# Designing a minibinder against UreF

The target is urease accessory protein UreF from Helicobacter pylori.

Target sequence: MDKGKSVKSTEKSVGMPPKTPKTDNNAHVDNEFLILQVNDAVFPIGSYTHSFGLETYIQQKKVTNKESALEYLKANLSSQFLYTEMLSLKLTYESALQQDLKKILGVEEVIMLSTSPMELRLANQKLGNRFIKTLQAMNELDMGEFFNAYAQKTKDPTHATSYGVFAASLGIELKKALRHYLYAQTSNMVINCVKSVPLSQNDGQKILLSLQSPFNQLIEKTLELDESHLCTASVQNDIKAMQHESLYSRLYMS

Starting binder sequence: SKEMDEMIEELNKTERELVKLRFRAVDAGYSRKVKQKVARLANSFKAEAIEIVAALKEEEAAR

Backbone model:
Amino acid sequence: MDKGKSVKSTEKSVGMPPKTPKTDNNAHVDNEFLILQVNDAVFPIGSYTHSFGLETYIQQKKVTNKESALEYLKANLSSQFLYTEMLSLKLTYESALQQDLKKILGVEEVIMLSTSPMELRLANQKLGNRFIKTLQAMNELDMGEFFNAYAQKTKDPTHATSYGVFAASLGIELKKALRHYLYAQTSNMVINCVKSVPLSQNDGQKILLSLQSPFNQLIEKTLELDESHLCTASVQNDIKAMQHESLYSRLYMS
Amino acid sequence: SKEMDEMIEELNKTERELVKLRFRAVDAGYSRKVKQKVARLANSFKAEAIEIVAALKEEEAAR
């Protein structure tokens, strides 16, 4: 007698592609609201990943007003943020669409090996693990077998890499996933500037508004890049980013 | 200057090749020692490349 009763389990275990979001298990979930929810400032993962250098620059009087805050944000977004956060999100998203778990873990390991300061490595892992665990704690959300296998196997997740796997697993469009991630992380950096520089709340909003064209350019650039750019300096493209990043590198290279 | 732009482009190309080497080492499943040595090579190159470009900019501004 064949195990014909396992055929129903086989449907779930056939490894439905991450981009088939209309499974019976998530028919009650509206991805438009879900993408807003996971990028909301109250989503319990924090926003630590790239504000670390900002506090140092404020303490050293390199960021002192709206204009210098905007220049720092542009430089950081178009350098380390682009080549680490945005690119790794894209790479794990694309790998999840191909159900290539080995590649996702490889991207995460390259980031871990490229991140010299132990404090930053641990912060990245905490944020990635918190993102994964928060999704798994939402009982009415079925992340699917591929995401669950990723969650079980990953050793060095980051917020960006796990978010890429999340978005692919639920069939959220890559460009939309990138837009929401970029805005949310930048908004958190602006909040830090408002509190720490300090800036007025209105200055924070003016900064965000003025970043819309840079945001679109960063998304298009992310879509052009491949894995050979992961965690690079892109020395030719960002002289101001090099100046700011050089201080960060000296503090944490050893 | 044209020479400086070409130097910067060659530094960027070299950095990308070192990233490819990191991926090769990870994909091949080499030991942690080998993977860490490759990553250290790439990180050191990045740090030196940043300083080379800064020095080139300073020299050209002085001309």
């Amino acid at each position: 007698m064949d195990k014909g009763k396992s055929v129903k389990s086989t449907e779930k275990s056939v490894g439905m592609p991450p981009k088939t979001p209309k499974t019976d298990n998530n028919a009650h979930v509206d991805n438009e609201f879900l993408i807003l929810q996971v990028n909301d400032a109250v989503f319990p993962i924090g926003s630590y990943t790239h504000s670390f250098g900002l506090e140092t620059y404020i303490q050293q009087k390199k960021v002192t007003n709206k204009e210098s805050a905007l220049e720092y944000l542009k430089a950081n977004l178009s350098s380390q943020f682009l080549y680490t956060e945005m690119l790794s999100l894209k790479l794990t998203y694309e790998s999840a669409l191909q159900q290539d778990l080995k590649k996702i873990l490889g991207v995460e390991e390259v980031i871990m090996l490229s991140t010299s300061p132990m404090e930053l490595r641990l912060a990245n892992q905490k944020l990635g693990n918190r993102f994964i665990k928060t999704l798994q704690a939402m009982n009415e959300l079925d992340m699917g077998e591929f995401f669950n296998a990723y969650a079980q196997k990953t050793k060095d997740p980051t917020h960006a890499t796990s978010y890429g796997v999340f978005a692919a697993s639920l069939g959220i469009e890559l460009k939309k996933a990138l837009r929401h991630y970029l805005y949310a992380q930048t908004s958190n950096m602006v909040i830090n500037c408002v509190k720490s520089v300090p800036l007025s709340q209105n200055d924070g909003q003016k900064i965000l508004l003025s970043l819309q064209s840079p945001f679109n350019q960063l998304i298009e650039k992310t879509l052009e890049l491949d894995e050979s750019h992961l965690c690079t300096a892109s020395v030719q493209n960002d002289i101001k980013a090099m100046q700011h990043e050089s201080l960060y590198s000296r503090l944490y290279m050893s | 200057s044209k020479e400086m732009d070409e130097m910067i482009e060659e530094l960027n190309k070299t950095e990308r090749e070192l990233v490819k080497l990191r991926f090769r080492a990870v994909d091949a499943g080499y030991s942690r020692k080998v993977k860490q040595k490759v990553a250290r090579l790439a990180n050191s190159f990045k740090a030196e490349a940043i300083e080379i470009v800064a020095a080139l900019k300073e020299e050209e501004a002085a001309r």

All structures and binding effects here are computed estimates that only experiments could confirm.

## 1. V19D

V19, in the binder's first helix, rests against target S228. Would V19D strengthen the binder's grip?

No, the predicted grip is far weaker, and the binder has no reliable placement. Aspartate probably pays heavily to shed water in a spot that suits a small nonpolar group.

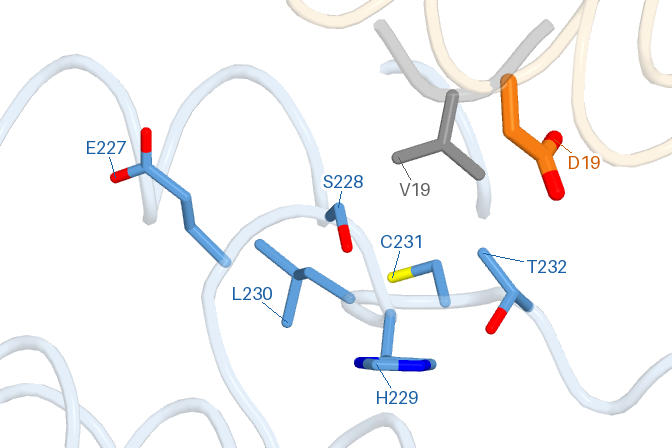
V19D beside target S228, L230 and T232, with the old side chain gray, the new one orange and target residues blue. Throughout, dashed lines are the polar contacts of just the one model drawn; only those that persist from model to model count as bonds in the text.

## 2. I50M

I50, in the binder's second helix, contacts target A233. Would the I50M mutant outcompete the starting design?

Plausibly not; the predictions look evenly matched, so isoleucine stays. Methionine reaches target E245 and S249 instead, apparently trading one contact patch for another of similar value.

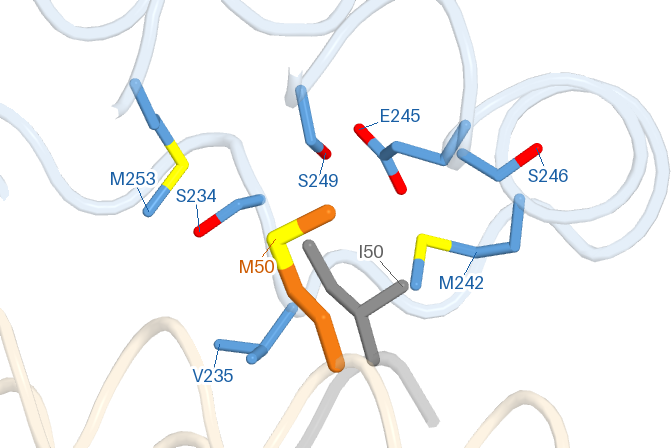
I50M with target M242, E245 and S249.

## 3. A39Y

Binder A39, in the second helix, lies against target L113. Should I prioritize A39Y when choosing which binders to make?

No, predicted binding falls. No dependable pose emerges, perhaps because a bulky ring cannot fit where a methyl group meets the target.

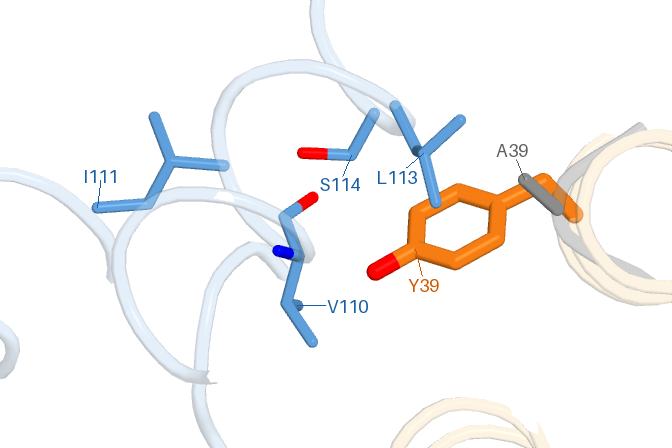
A39Y with target V110, L113 and S114.

## 4. V26L+A49P

Binder V26, in the first helix, contacts target G106, E109 and V110, while A49, in the second, grazes target V235. Does V26L+A49P bring about stronger binding?

No, modelled binding weakens greatly, and the pose becomes uncertain. Proline tends to break helices and leucine may crowd the target, but this pair cannot show which is responsible.

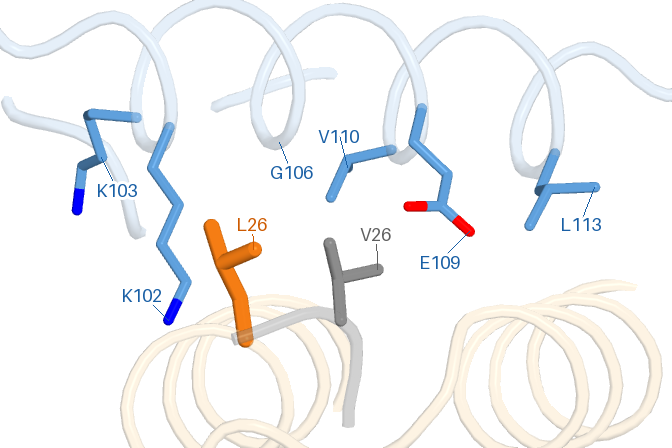
V26L with target G106, E109 and V110.

## 5. A49L

Would A49L alone, replacing the alanine that only skims target V235, strengthen the grip?

Yes, predicted binding is far stronger, and this becomes the best design so far. Leucine nestles against V235, probably filling hydrophobic space that alanine leaves empty. Binder E15 and K57 gain hydrogen bonds to the backbone of target S234 and Q236, respectively, though binder D27 loses its backbone bond to target K102.

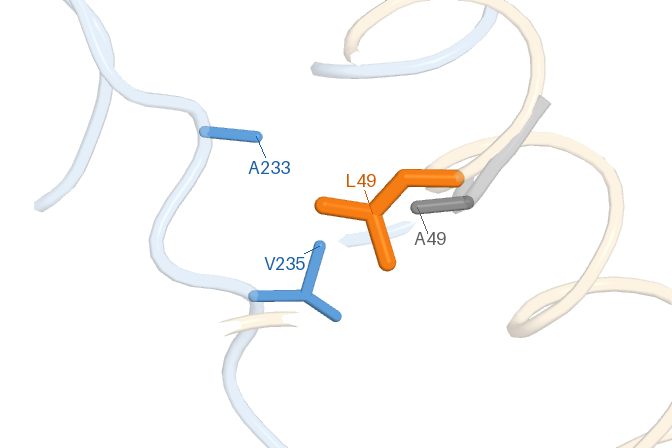
A49L with target A233 and V235.

## 6. F23L

Binder F23, in the first helix, sits among target V107, V110, E227 and L230. Would the F23L mutant outcompete the best design so far?

No, it is predicted to lose by a wide margin. Of those neighbors, leucine keeps only E227. Being hydrophobic seems insufficient without the ring's breadth and reach.

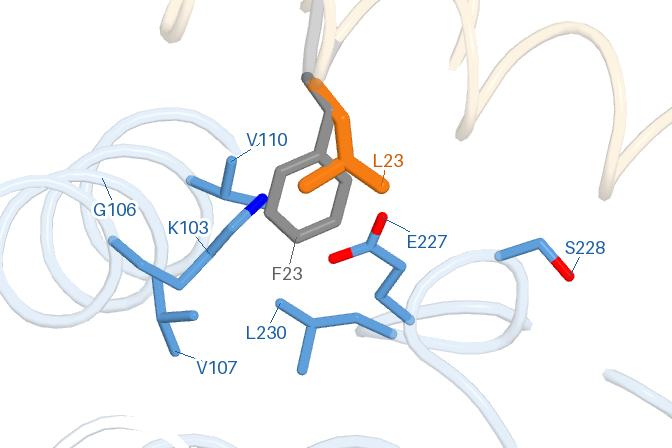
F23L with target V107, V110, E227 and L230.

## 7. N43V

Binder N43, in the second helix, hydrogen-bonds to the backbone of target L113 and contacts target S114 and M253. Should I prioritize N43V?

No, computed binding falls sharply. Valine only brushes S114, the binder shifts, and its E15 loses hold of target A233. A nonpolar side chain that branches close to the backbone may fit poorly at this partly polar spot.

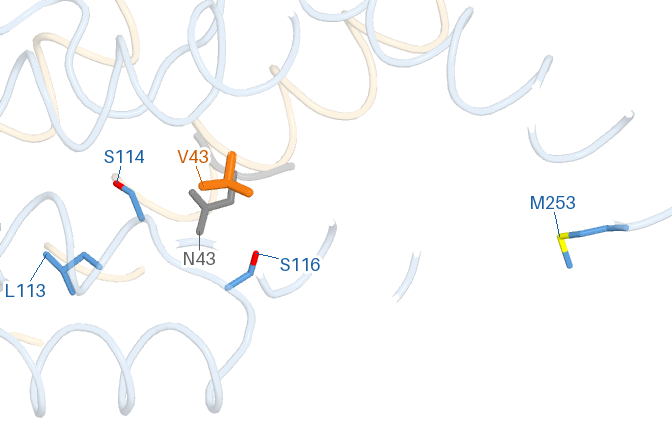
N43V with target L113, S114 and M253.

## 8. D27Y+Y30R

Binder D27, in the first helix, now has only glancing contact with target K102 and K103, and Y30, in the loop, has no lasting contact. Does D27Y+Y30R bring about stronger binding?

Yes, stronger binding is predicted, and both substitutions carry forward. Y27 lies against K103 and hydrogen-bonds to target E227, while R30 makes no stable contact. Tyrosine's ring and hydroxyl offer a plausible explanation, but the substitutions are not separated, and contacts elsewhere change too.

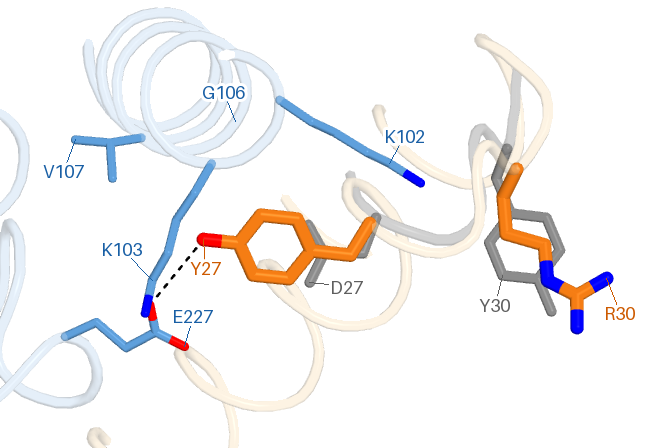
D27Y+Y30R with target K102, K103 and E227.

## 9. F23T+K57H

Binder F23 still contacts target V107, V110, E227 and L230, and K57, in the second helix, grazes target M242. Would F23T+K57H strengthen the grip?

No, the modelled grip weakens. H57 hydrogen-bonds to the backbone of target N237, but T23 keeps only E227. Given F23L, losing the ring is the likelier cause, although this mutant does not isolate it.

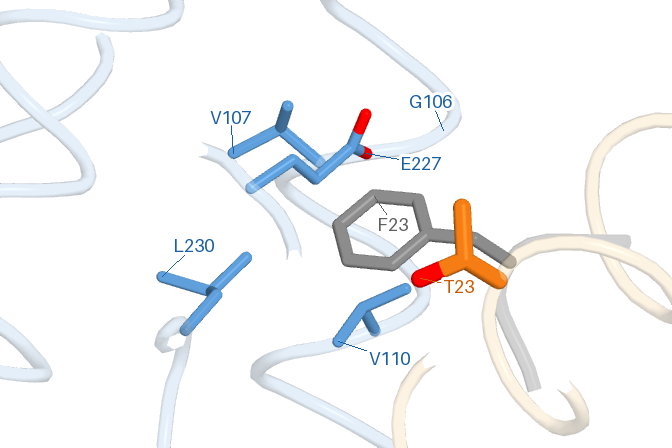
F23T with target V107, V110, E227 and L230.

## 10. F23M

Would F23M, putting a long, flexible side chain among the same target residues, outcompete the best design so far?

No, it is expected to lose. Methionine reaches target V110 and E227 but misses V107 and L230. Every replacement tried leaves part of this patch uncovered, suggesting that phenylalanine's shape matters.

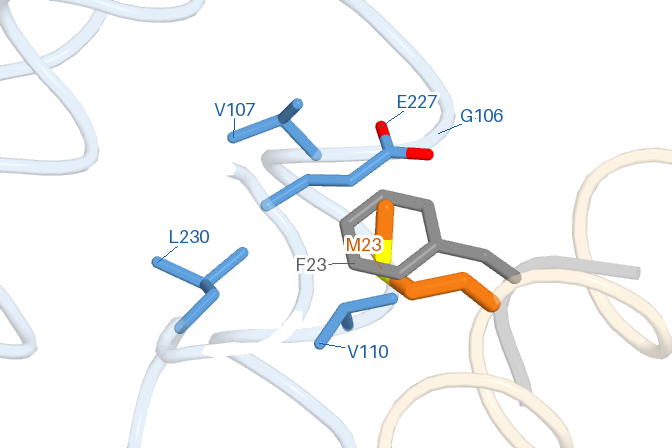
F23M with target V107, V110, E227 and L230.

## 11. D5S+N43D

Binder D5, early in the first helix, hydrogen-bonds to target N237, and binder N43 to the backbone of target L113. Should I prioritize D5S+N43D?

There is no particular reason to; predicted binding is about unchanged, and neither substitution is kept. Both bonds disappear, leaving faint contacts, while binder R22 gains a bond to the backbone of target V110. The missing L113 bond therefore seems insufficient to explain N43V: aspartate may be tolerated because it preserves asparagine's shape and polarity.

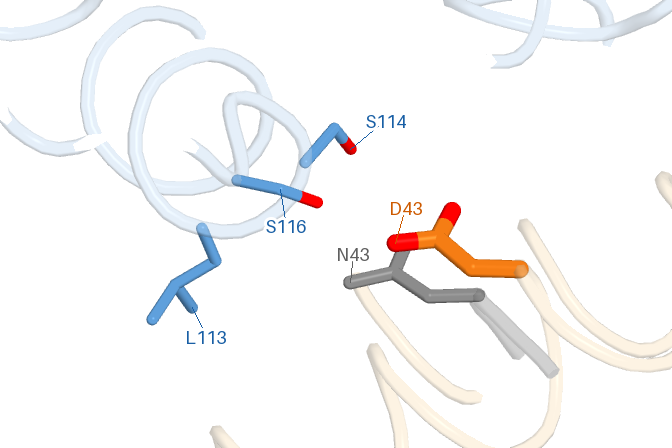
N43D with target L113, S114 and S116.

## 12. R22M

Binder R22, in the first helix, contacts target V110 and S114 and hydrogen-bonds to the latter. Does R22M bring about stronger binding?

Yes, computed binding is stronger, making this the best design so far. Methionine keeps only V110, which binder V26 stops touching, so the contacts do not explain the gain. An uncharged side chain may simply be easier to bury beside valine.

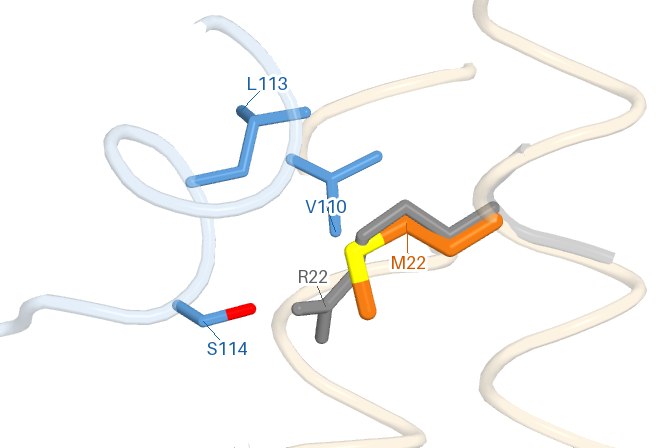
R22M with target V110, L113 and S114.

## 13. Y27D+K57E

Binder Y27 lies against target K103 and hydrogen-bonds to target E227 and, through the backbone, K102. Binder K57 contacts target N237 and M242. Would Y27D+K57E strengthen the grip?

No, predicted binding stays roughly where it was, so Y27 and K57 remain. D27 forms a salt bridge with K103 but sits near the negative E227, and E57 just brushes target I239. Attraction and repulsion may offset each other. The tie also cautions against crediting tyrosine alone for the gain from D27Y+Y30R.

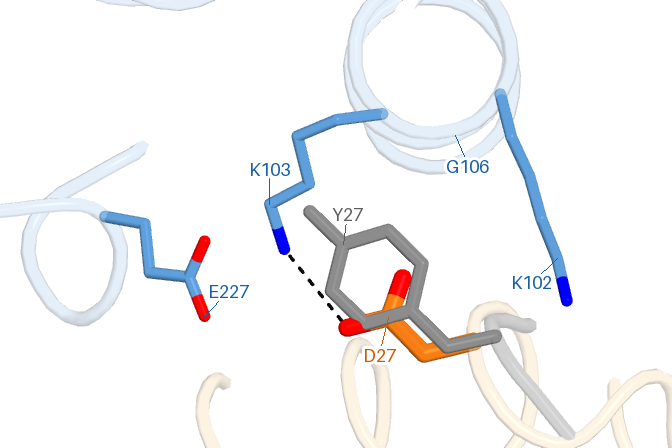
Y27D with target K102, K103 and E227.

## 14. A39R+A54L

In the binder's second helix, A39 rests on target L113 and A54 grazes target M242. Would A39R+A54L outcompete the best design so far?

No, it is predicted to lose heavily. R39 keeps L113 but brings its positive charge near target R121, L54 still hardly reaches M242, and binder E15 loses target A233. Repulsion could contribute, and so could bulk, as A39Y suggests, but A54L may share the blame.

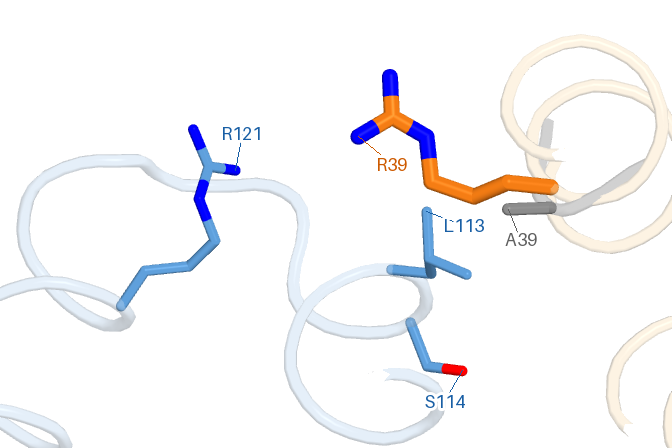
A39R with target L113, S114 and R121.

## 15. L49R

Binder L49 sits against target V235. Should I prioritize L49R?

No, expected binding falls. Arginine hydrogen-bonds to the backbone of target T232 instead, the pose moves, and binder N12 and E15 lose their backbone bonds to target V235 and A233, respectively. Alongside A49L, this suggests that the position needs nonpolar bulk rather than length alone.

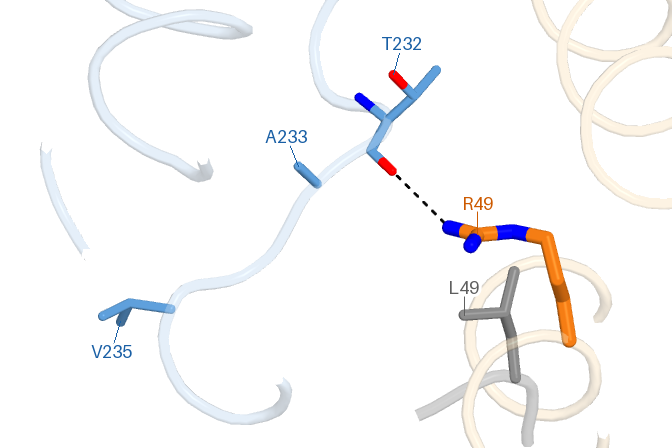
L49R with target T232, A233 and V235.

## What the predictions favor

The best design overall carries R22M+D27Y+Y30R+A49L. It is predicted to bind far better than the starting design, with a confidently modelled interface.

Final binder sequence: SKEMDEMIEELNKTERELVKLMFRAVYAGRSRKVKQKVARLANSFKAELIEIVAALKEEEAAR

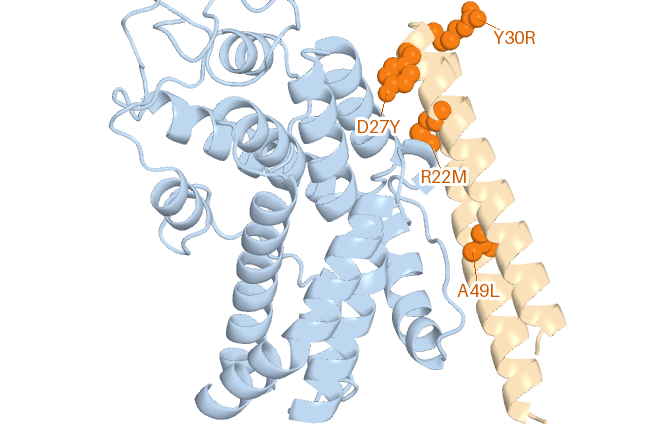
The final complex, with the target pale blue, the binder pale orange and side chains that differ from the start as orange spheres.

The predictions favor well-fitted nonpolar side chains on the binder: F23 across target V107, V110 and L230, L49 against target V235, M22 beside target V110, and V19 against target S228. They also favor a small residue at binder position 39, facing target L113, and a polar, asparagine-shaped one at 43. Binder N12, E15 and K46 hydrogen-bond to the backbone of the target loop from C231 to V235, although none is varied here.

Binder positions 5, 27, 50 and 57 appear more forgiving, mostly on the evidence of paired substitutions. The predictions argue against aspartate at 19, arginine at 49, valine at 43, bulk at 39 and removing the ring at 23. Proline at 49 is suspect too, though it is never tested alone.